# Editing a minibinder against an isopropylmalate dehydratase subunit

The starting design was a helical minibinder of 63 residues, set against the small subunit of 3-isopropylmalate dehydratase from Pollutimonas bauzanensis. Every structure and outcome here came from computation, with no experimental measurement behind it.

Target sequence: MTRLGDSISGDTILPSRHSFLPGPEMAEQVLSELGAEVNRRVRQRPILCAGPAFGYGTGRESPARALAAAGVKALIGGPFARMFYRNAINNGILVVEAPDVYADVEEGSYLRILLADGRIEGLARNWRFAPIPDFVLDVLRAGGLIGYARQRPELLRQGGS

Starting design: MSWAEIYIEIFEELAREKAKGNKKVNRLLAFQKNQIEEYLKEYGDETDPEIVKRFRELLEILQ

Backbone model:
């Protein structure tokens, strides 16, 4: 996993000038404000750990979309900025508020998330987190809110799909 | 702004499901309604007035 710092703003995750890039190009820019090496690690690793206030200072959805475009599947740590938290879920990113995990891990640590058990496993330690609500899991399984709404014909009457 | 278009489309689909009596979307709609309310409160003045108008219309439907 990639270990980030505290108080990383939404504009640091993705500057507003990049908000309209296509996904592959957006992935090349995400977190590049922290250095090209950070961007490369984030694009290669599905789990990020971040400190308090990650995503603060903007209401834009695009910082979360950029992380999803880079292949990020889970964020661990927080507390996350409230609007960023919701934007991440809407982009299919699992968000686990676990400041104790963030405090204990080092850059490059191996982590495994066991959703059904509410556990995060490391090589030498395990942590617990609160169960994820079912409606959130449904959104995550669909790859985000758009997928959820369009891939649920039993919930949405979309032209025989 | 593409994210606003994404939200508007999604909320219209969820609102149609709620109107049909689908109770499974209620918690998801409440989650998304809170997102719009907080966005308008904190960033509405910086947002395209047409997008703000569309969000306010959606909030009226979701009451």
């Amino acid at each position: 996993m990639t270990r980030l710092g505290d108080s990383i703003s939404g504009d640091t995750i993705l500057p507003s000038r990049h908000s309209f890039l296509p996904g592959p190009e957006m992935a090349e820019q995400v977190l590049s404000e922290l250095g090209a090496e950070v961007n490369r690690r984030v694009r290669q690793r599905p789990i990020l750990c971040a400190g308090p206030a990650f995503g603060y200072g903007t209401g834009r959805e695009s910082p979360a979309r950029a992380l999803a475009a880079a292949g990020v599947k889970a964020l661990i740590g927080g507390p996350f900025a409230r609007m960023f938290y919701r934007n991440a879920i809407n982009n299919g990113i699992l968000v686990v508020e676990a400041p104790d995990v963030y405090a204990d891990v080092e850059e490059g640590s191996y982590l495994r998330i066991l959703l059904a058990d509410g556990r995060i496993e490391g090589l030498a330690r395990n942590w617990r987190f609160a169960p994820i609500p079912d409606f959130v899991l449904d959104v995550l399984r669909a790859g985000g809110l758009i997928g959820y709404a369009r891939q649920r014909p039993e919930l949405l009457r979309q032209g025989g799909s | 702004m593409s994210w606003a278009e994404i939200y508007i489309e999604i909320f219209e689909e969820l609102a149609r499901e709620k109107a049909k009596g689908n109770k499974k979307v209620n918690r998801l709609l409440a989650f998304q309604k809170n997102q719009i309310e907080e966005y308008l409160k904190e960033y509405g003045d910086e947002t395209d007035p047409e997008i703000v108008k569309r969000f306010r219309e959606l909030l009226e439907i979701l009451q």

Two binder helices met the target. The first laid Trp3 and Tyr7 against target Glu61, and Ile6 and Ile10 against target Ile146. The second ran from the greasy patch around target Phe135, past Arg86 and Met83, to the loop holding Thr58 and Gly59. Each mutant was built on the running best and compared with it.

1. Asn22 to Phe left the score essentially unchanged, so the starting design stayed. This binder loop residue had no steady contact, whereas the new ring reached target Leu156 and Arg157. Binder Phe31 meanwhile lost target Tyr85, which may have offset any gain.

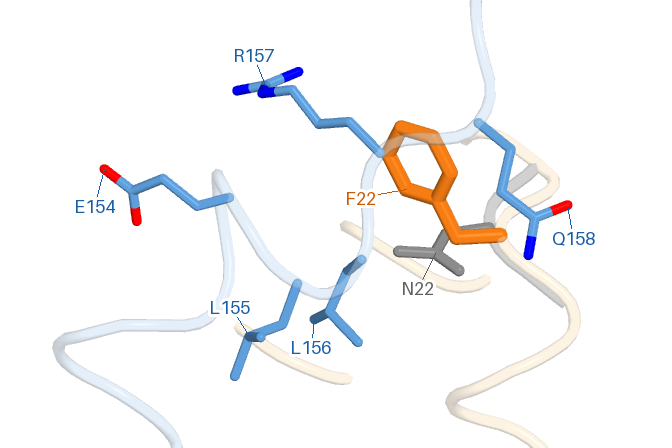
Asn22 to Phe near target Leu156 and Arg157, with the old side chain gray, the new one orange and target residues blue. Only one of the repeated predictions is pictured each time, with dashes for its possible hydrogen bonds; the description keeps to bonds found in a majority of the models.

2. Glu13 to Ala was predicted to bind worse. The glutamate, on the first helix, had rested against target Leu156, and the mutant could not be placed reliably. A charged side chain can pack through its carbon stem, which alanine largely lacks.

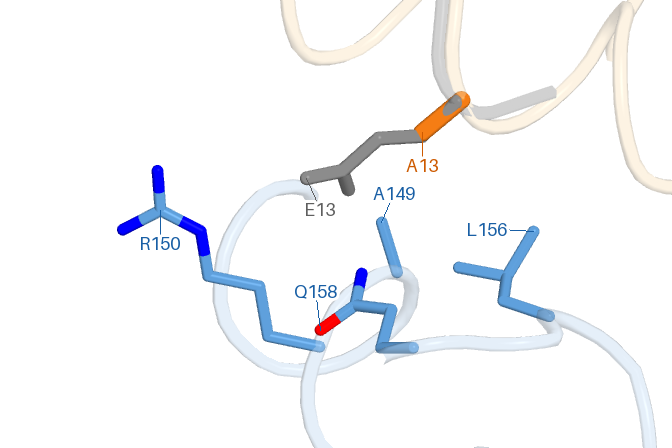
Glu13 to Ala, overlaid on the earlier pose, with target Ala149 and Leu156.

3. Arg27 to Phe with Gln32 to Leu was far inferior by the score. On the second helix, Arg27 had leaned on target Phe135 and Gln32 had hydrogen-bonded to target Asn90. No dependable pose emerged. Leucine cannot make that bond, though either edit could have been responsible.

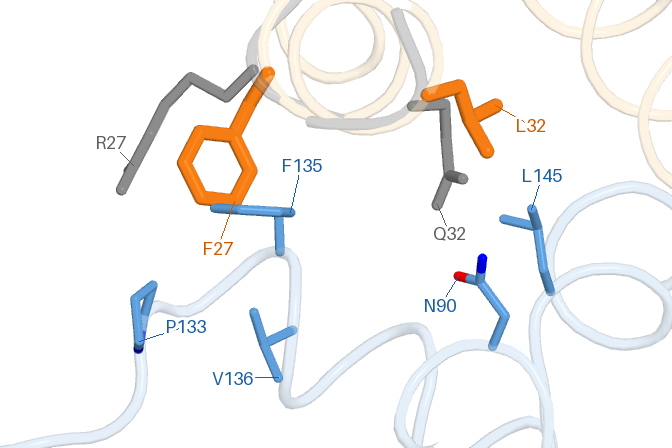
Arg27 to Phe and Gln32 to Leu, overlaid on the earlier pose, with target Asn90 and Phe135.

4. With Tyr39 to Leu, predicted binding was worse. The tyrosine had covered target Gly59 and Met83, and the mutant's placement was uncertain. A flat ring may suit the exposed backbone at a glycine better than a branched chain does.

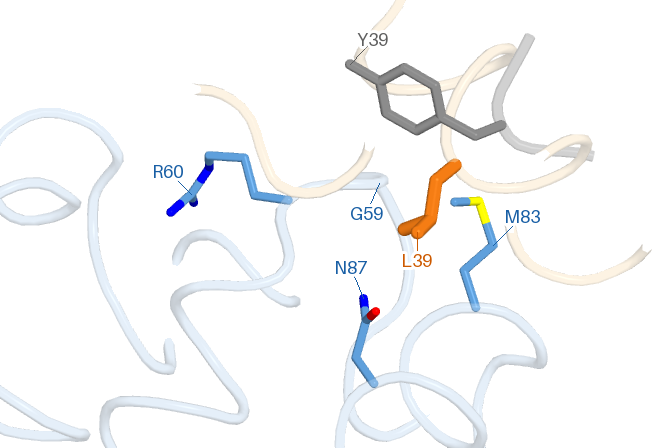
Tyr39 to Leu, overlaid on the earlier pose, with target Gly59 and Met83.

5. Trp3 to Tyr with Gln35 to Leu was superior by the score and became the running best. Tyr3 kept target Glu61 and added Arg65 and Ile146. Leu35 gave up hydrogen bonds to target Asn87 and the Met83 backbone but still nestled against Met83 and Arg86. Binder Glu42 also gained Met83, while Phe31 lost target Tyr85. Nonpolar packing may have repaid the lost bonds, but neither edit was tried alone.

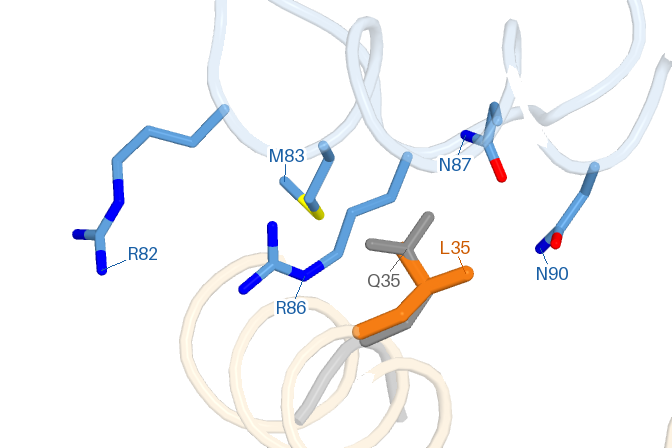
Gln35 to Leu among target Met83, Arg86 and Asn87.

6. Phe31 to Tyr was predicted to bind far worse. The ring had sat among target Arg86, Ile89 and Phe135, and the mutant had no trustworthy pose. The added hydroxyl probably lacked room or a hydrogen-bond partner there.

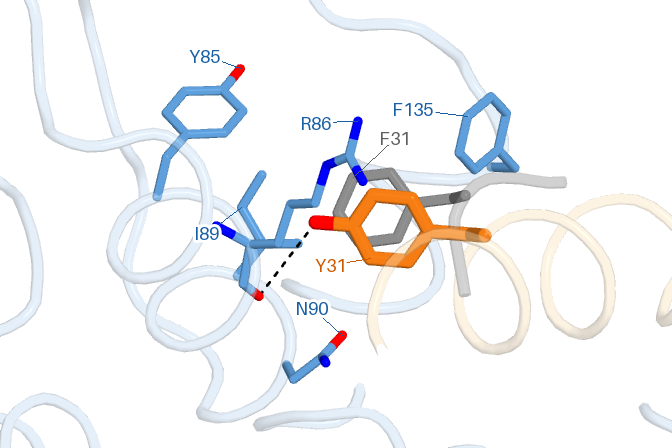
Phe31 to Tyr beside target Arg86, Ile89 and Phe135.

7. Combining Glu13 to Asp with Glu42 to Asn gave a far inferior score. Asp13 still touched target Leu155, as Glu13 did in the running best, but Asn42 lost target Met83. The binder shifted, parting Tyr3 from target Arg65 and Tyr7 from target Glu61 and Ile146. Both edits shortened a side chain, and their effects could not be separated.

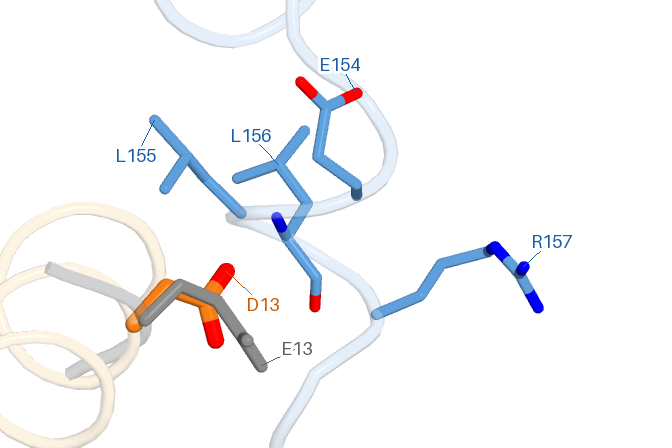
Glu13 to Asp near target Leu155 and Leu156.

8. Ile10 to Val with Glu38 to Asp was inferior by the score. Val10 kept target Leu145 and Ala149 but no longer reached Ile146. Asp38, like the glutamate, formed a salt bridge with target Arg82 and touched Met83. The lost Ile146 contact was a possible cause, though unproven.

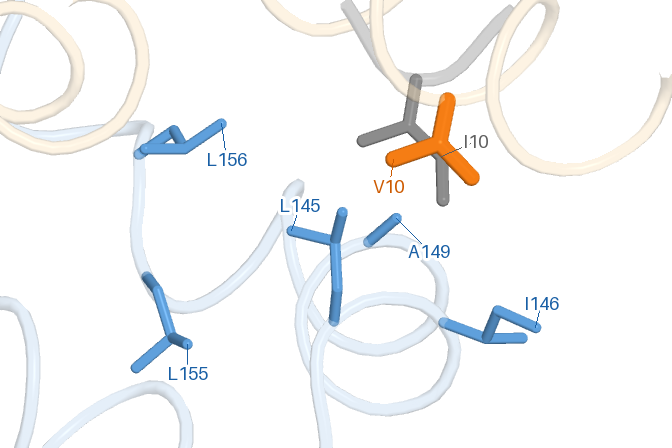
Ile10 to Val facing target Leu145, Ile146 and Ala149.

9. After Glu17 to Lys, the design was predicted to bind far worse. Binder Glu17 had lain close to target Glu154, so reversing its charge might have relieved a repulsion. Instead the pose became uncertain, a result the old contacts did not explain.

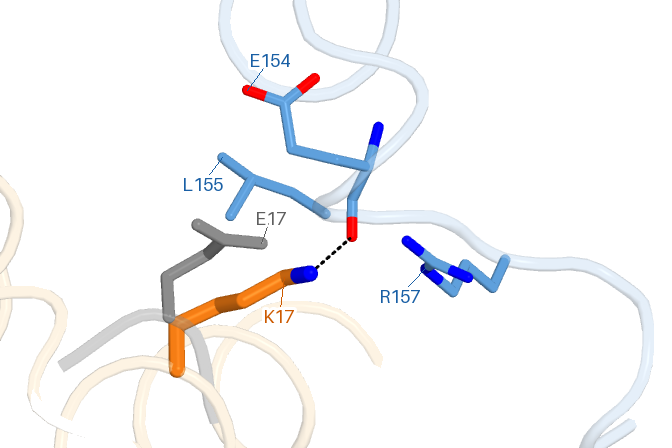
Glu17 to Lys near target Glu154, Leu155 and Arg157.

10. Ile10 to Met with Glu12 to Asn proved far inferior by the score. Ile10 had fitted against target Leu145, Ile146 and Ala149, while Glu12 had no regular partner. The mutant could not be positioned with confidence. Suspicion fell on the longer, more flexible methionine, though asparagine is also a poorer helix former than glutamate.

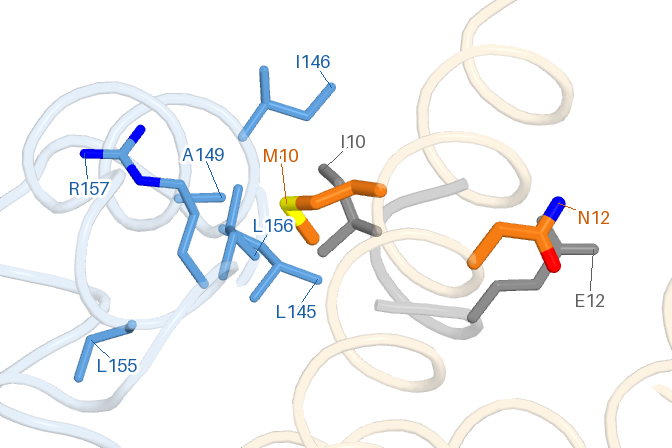
Ile10 to Met and Glu12 to Asn, with target Leu145, Ile146 and Ala149.

11. Ile10 to Leu, on its own, was predicted to bind far worse. No reliable pose replaced the fit against target Leu145, Ile146 and Ala149. Leucine matches isoleucine in size but branches one carbon farther out, suggesting that this patch was sensitive to shape.

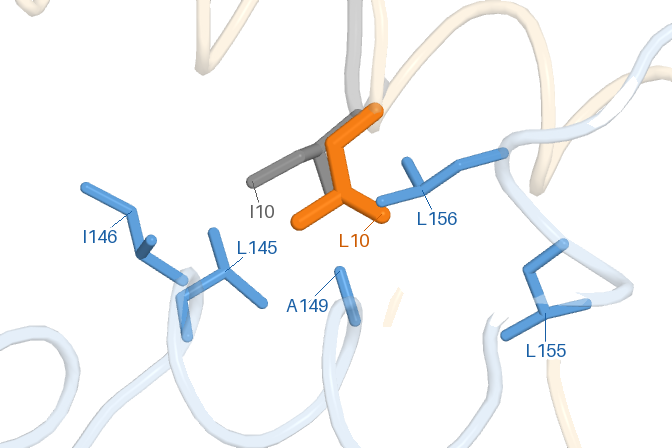
Ile10 to Leu against target Leu145, Ile146 and Ala149.

12. Ile6 to Glu with Glu38 to Asp was predicted to bind better, and both edits were carried forward. Glu6 still lay on target Ile146 and added a salt bridge to Arg150, while Asp38 retained target Arg82 and Met83. Binder Tyr3 lost target Arg65, and Tyr7 lost target Glu61 and Ile146. The new charge pair was a plausible source of the gain, although this comparison did not isolate it.

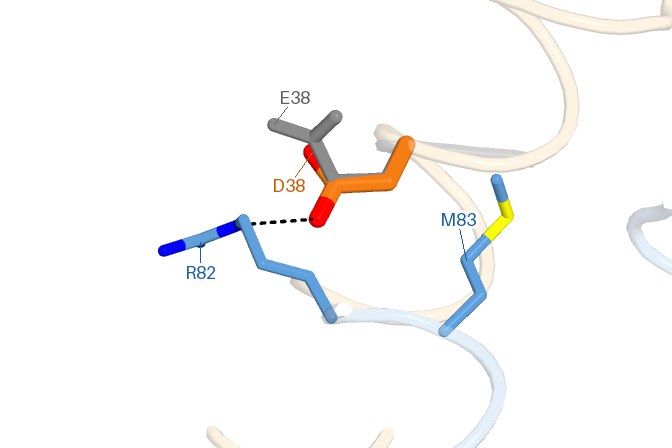
Glu38 to Asp beside target Arg82 and Met83.

13. Ile10 to Val was superior by the score and joined the running best. This time valine kept all of isoleucine's partners, target Leu145, Ile146 and Ala149. The design differed from mutant 8 only in having Glu6, whose salt bridge may have seated the helix so that a smaller side chain fitted. Valine also branches next to the backbone, like isoleucine and unlike leucine or methionine.

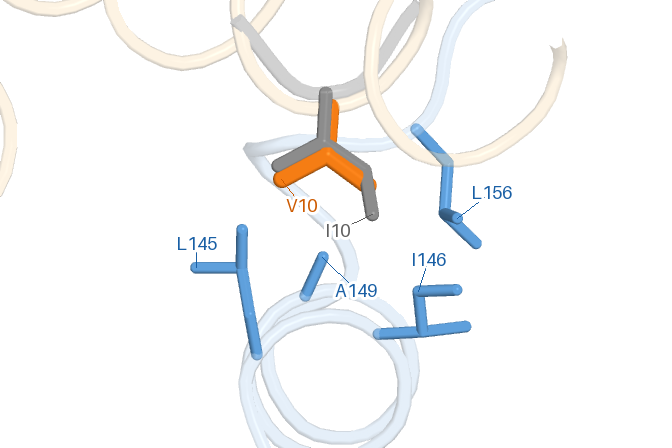
Ile10 to Val with target Leu145, Ile146 and Ala149.

14. For Leu14 to Phe with Glu17 to Gln, the prediction was far worse binding. Leu14 had only grazed target Leu145 and Tyr148, whereas the ring pressed on both, plus Ala149 and Leu156. Position 17 traded a faint contact with target Arg157 for faint ones with Leu155, Gln158 and Gly159. The added contacts did not account for the decline.

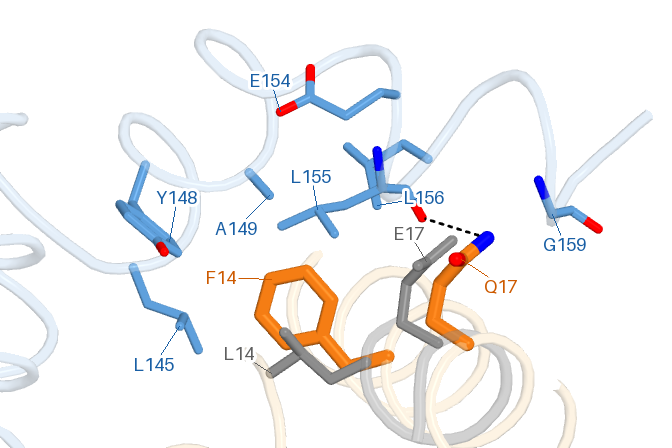
Leu14 to Phe and Glu17 to Gln, with target Leu145, Tyr148 and Leu155.

15. Glu17 to Gln with Gln32 to Asn came out far inferior by the score. Gln17 settled on target Leu155, and Asn32 kept the hydrogen bond to target Asn90 but lost Leu145. As the pose moved, binder Tyr3, Tyr7 and Phe11 gained contacts, while Val10, Leu28 and Leu35 lost target Leu145, Val139 and Met83, respectively. The shorter amide may have pulled the binder askew, but the loss of charge at position 17 could also have mattered.

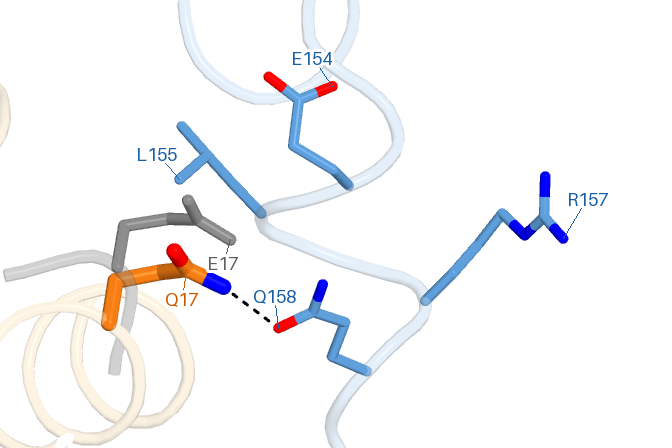
Glu17 to Gln near target Leu155 and Arg157.

16. Glu13 to Ala with Leu14 to Phe was predicted to bind far worse. Position 13 slid from target Leu156 to Leu155, and Phe14 met target Leu145, Tyr148 and Leu155. Binder Tyr3, Tyr7 and Phe11 picked up contacts, but Leu28 lost target Val139. Ala13 had already been unfavorable alone in mutant 2 and may have contributed again.

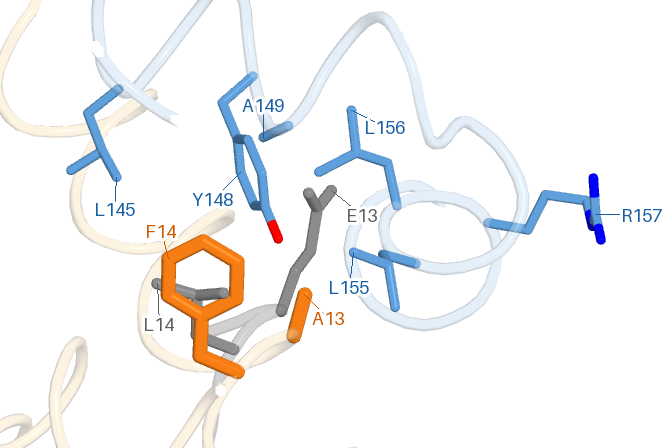
Glu13 to Ala and Leu14 to Phe, with target Leu145, Tyr148 and Leu155.

17. Leu14 to Phe alone was inferior by the score. The ring turned light contact with target Leu145 and Tyr148 into firm packing and added Ala149, while binder Leu28 lost target Val139. Its bulk may have disturbed the neighboring helix's fit. The larger declines in mutants 14 and 16 suggested that Gln17 and Ala13 each carried a further cost.

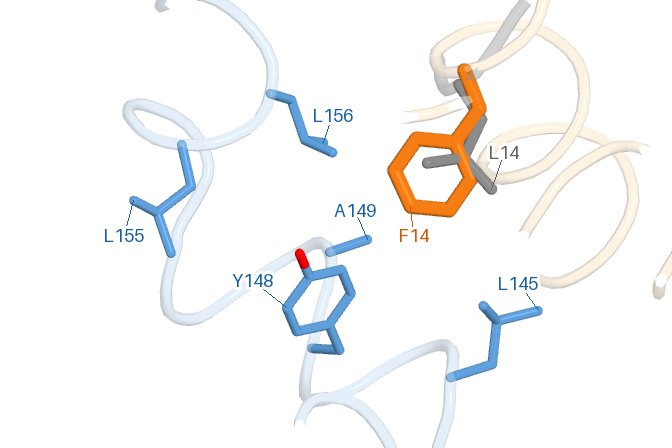
Leu14 to Phe against target Leu145, Tyr148 and Ala149.

The overall best was mutant 13, carrying Tyr3, Glu6, Val10, Leu35 and Asp38. It was predicted to bind far better than the starting design, with a confidently modelled interface.

Final design: MSYAEEYIEVFEELAREKAKGNKKVNRLLAFQKNLIEDYLKEYGDETDPEIVKRFRELLEILQ

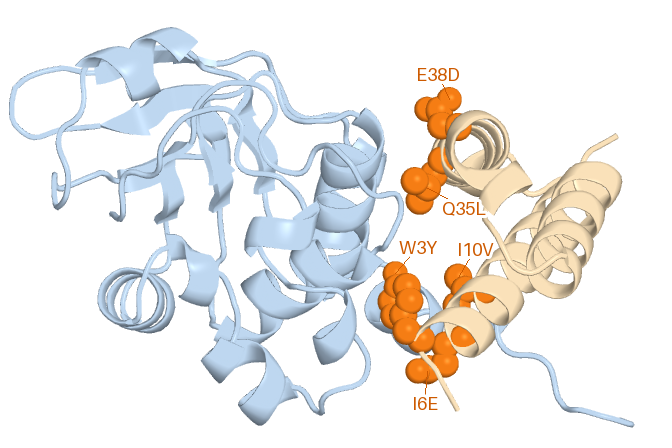
The final complex, with the target pale blue, the binder pale orange and the changed side chains as orange spheres.

Against this target, the predictions favored a closely fitted nonpolar core. Binder position 10 needed a compact, beta-branched residue against target Leu145, Ile146 and Ala149, with valine preferred once Glu6 was present. Position 31 favored phenylalanine against target Ile89 and Phe135, and position 39 tyrosine over target Gly59 and Met83. Binder Leu28 spanned the patch around target Val139 and Tyr43 hydrogen-bonded to the target Thr58 backbone, though neither was varied. Tyr3 and Leu35 were favored as a pair.

Around that core, the best design placed acids at positions 6 and 38, opposite target Arg150 and Arg82. It kept glutamate at 13 and 17, and a glutamine at 32 that reached both target Asn90 and Leu145. The predictions argued against leucine at 10 or 39, tyrosine at 31, alanine at 13, lysine at 17 and phenylalanine at 14, where more contact did not mean a better design.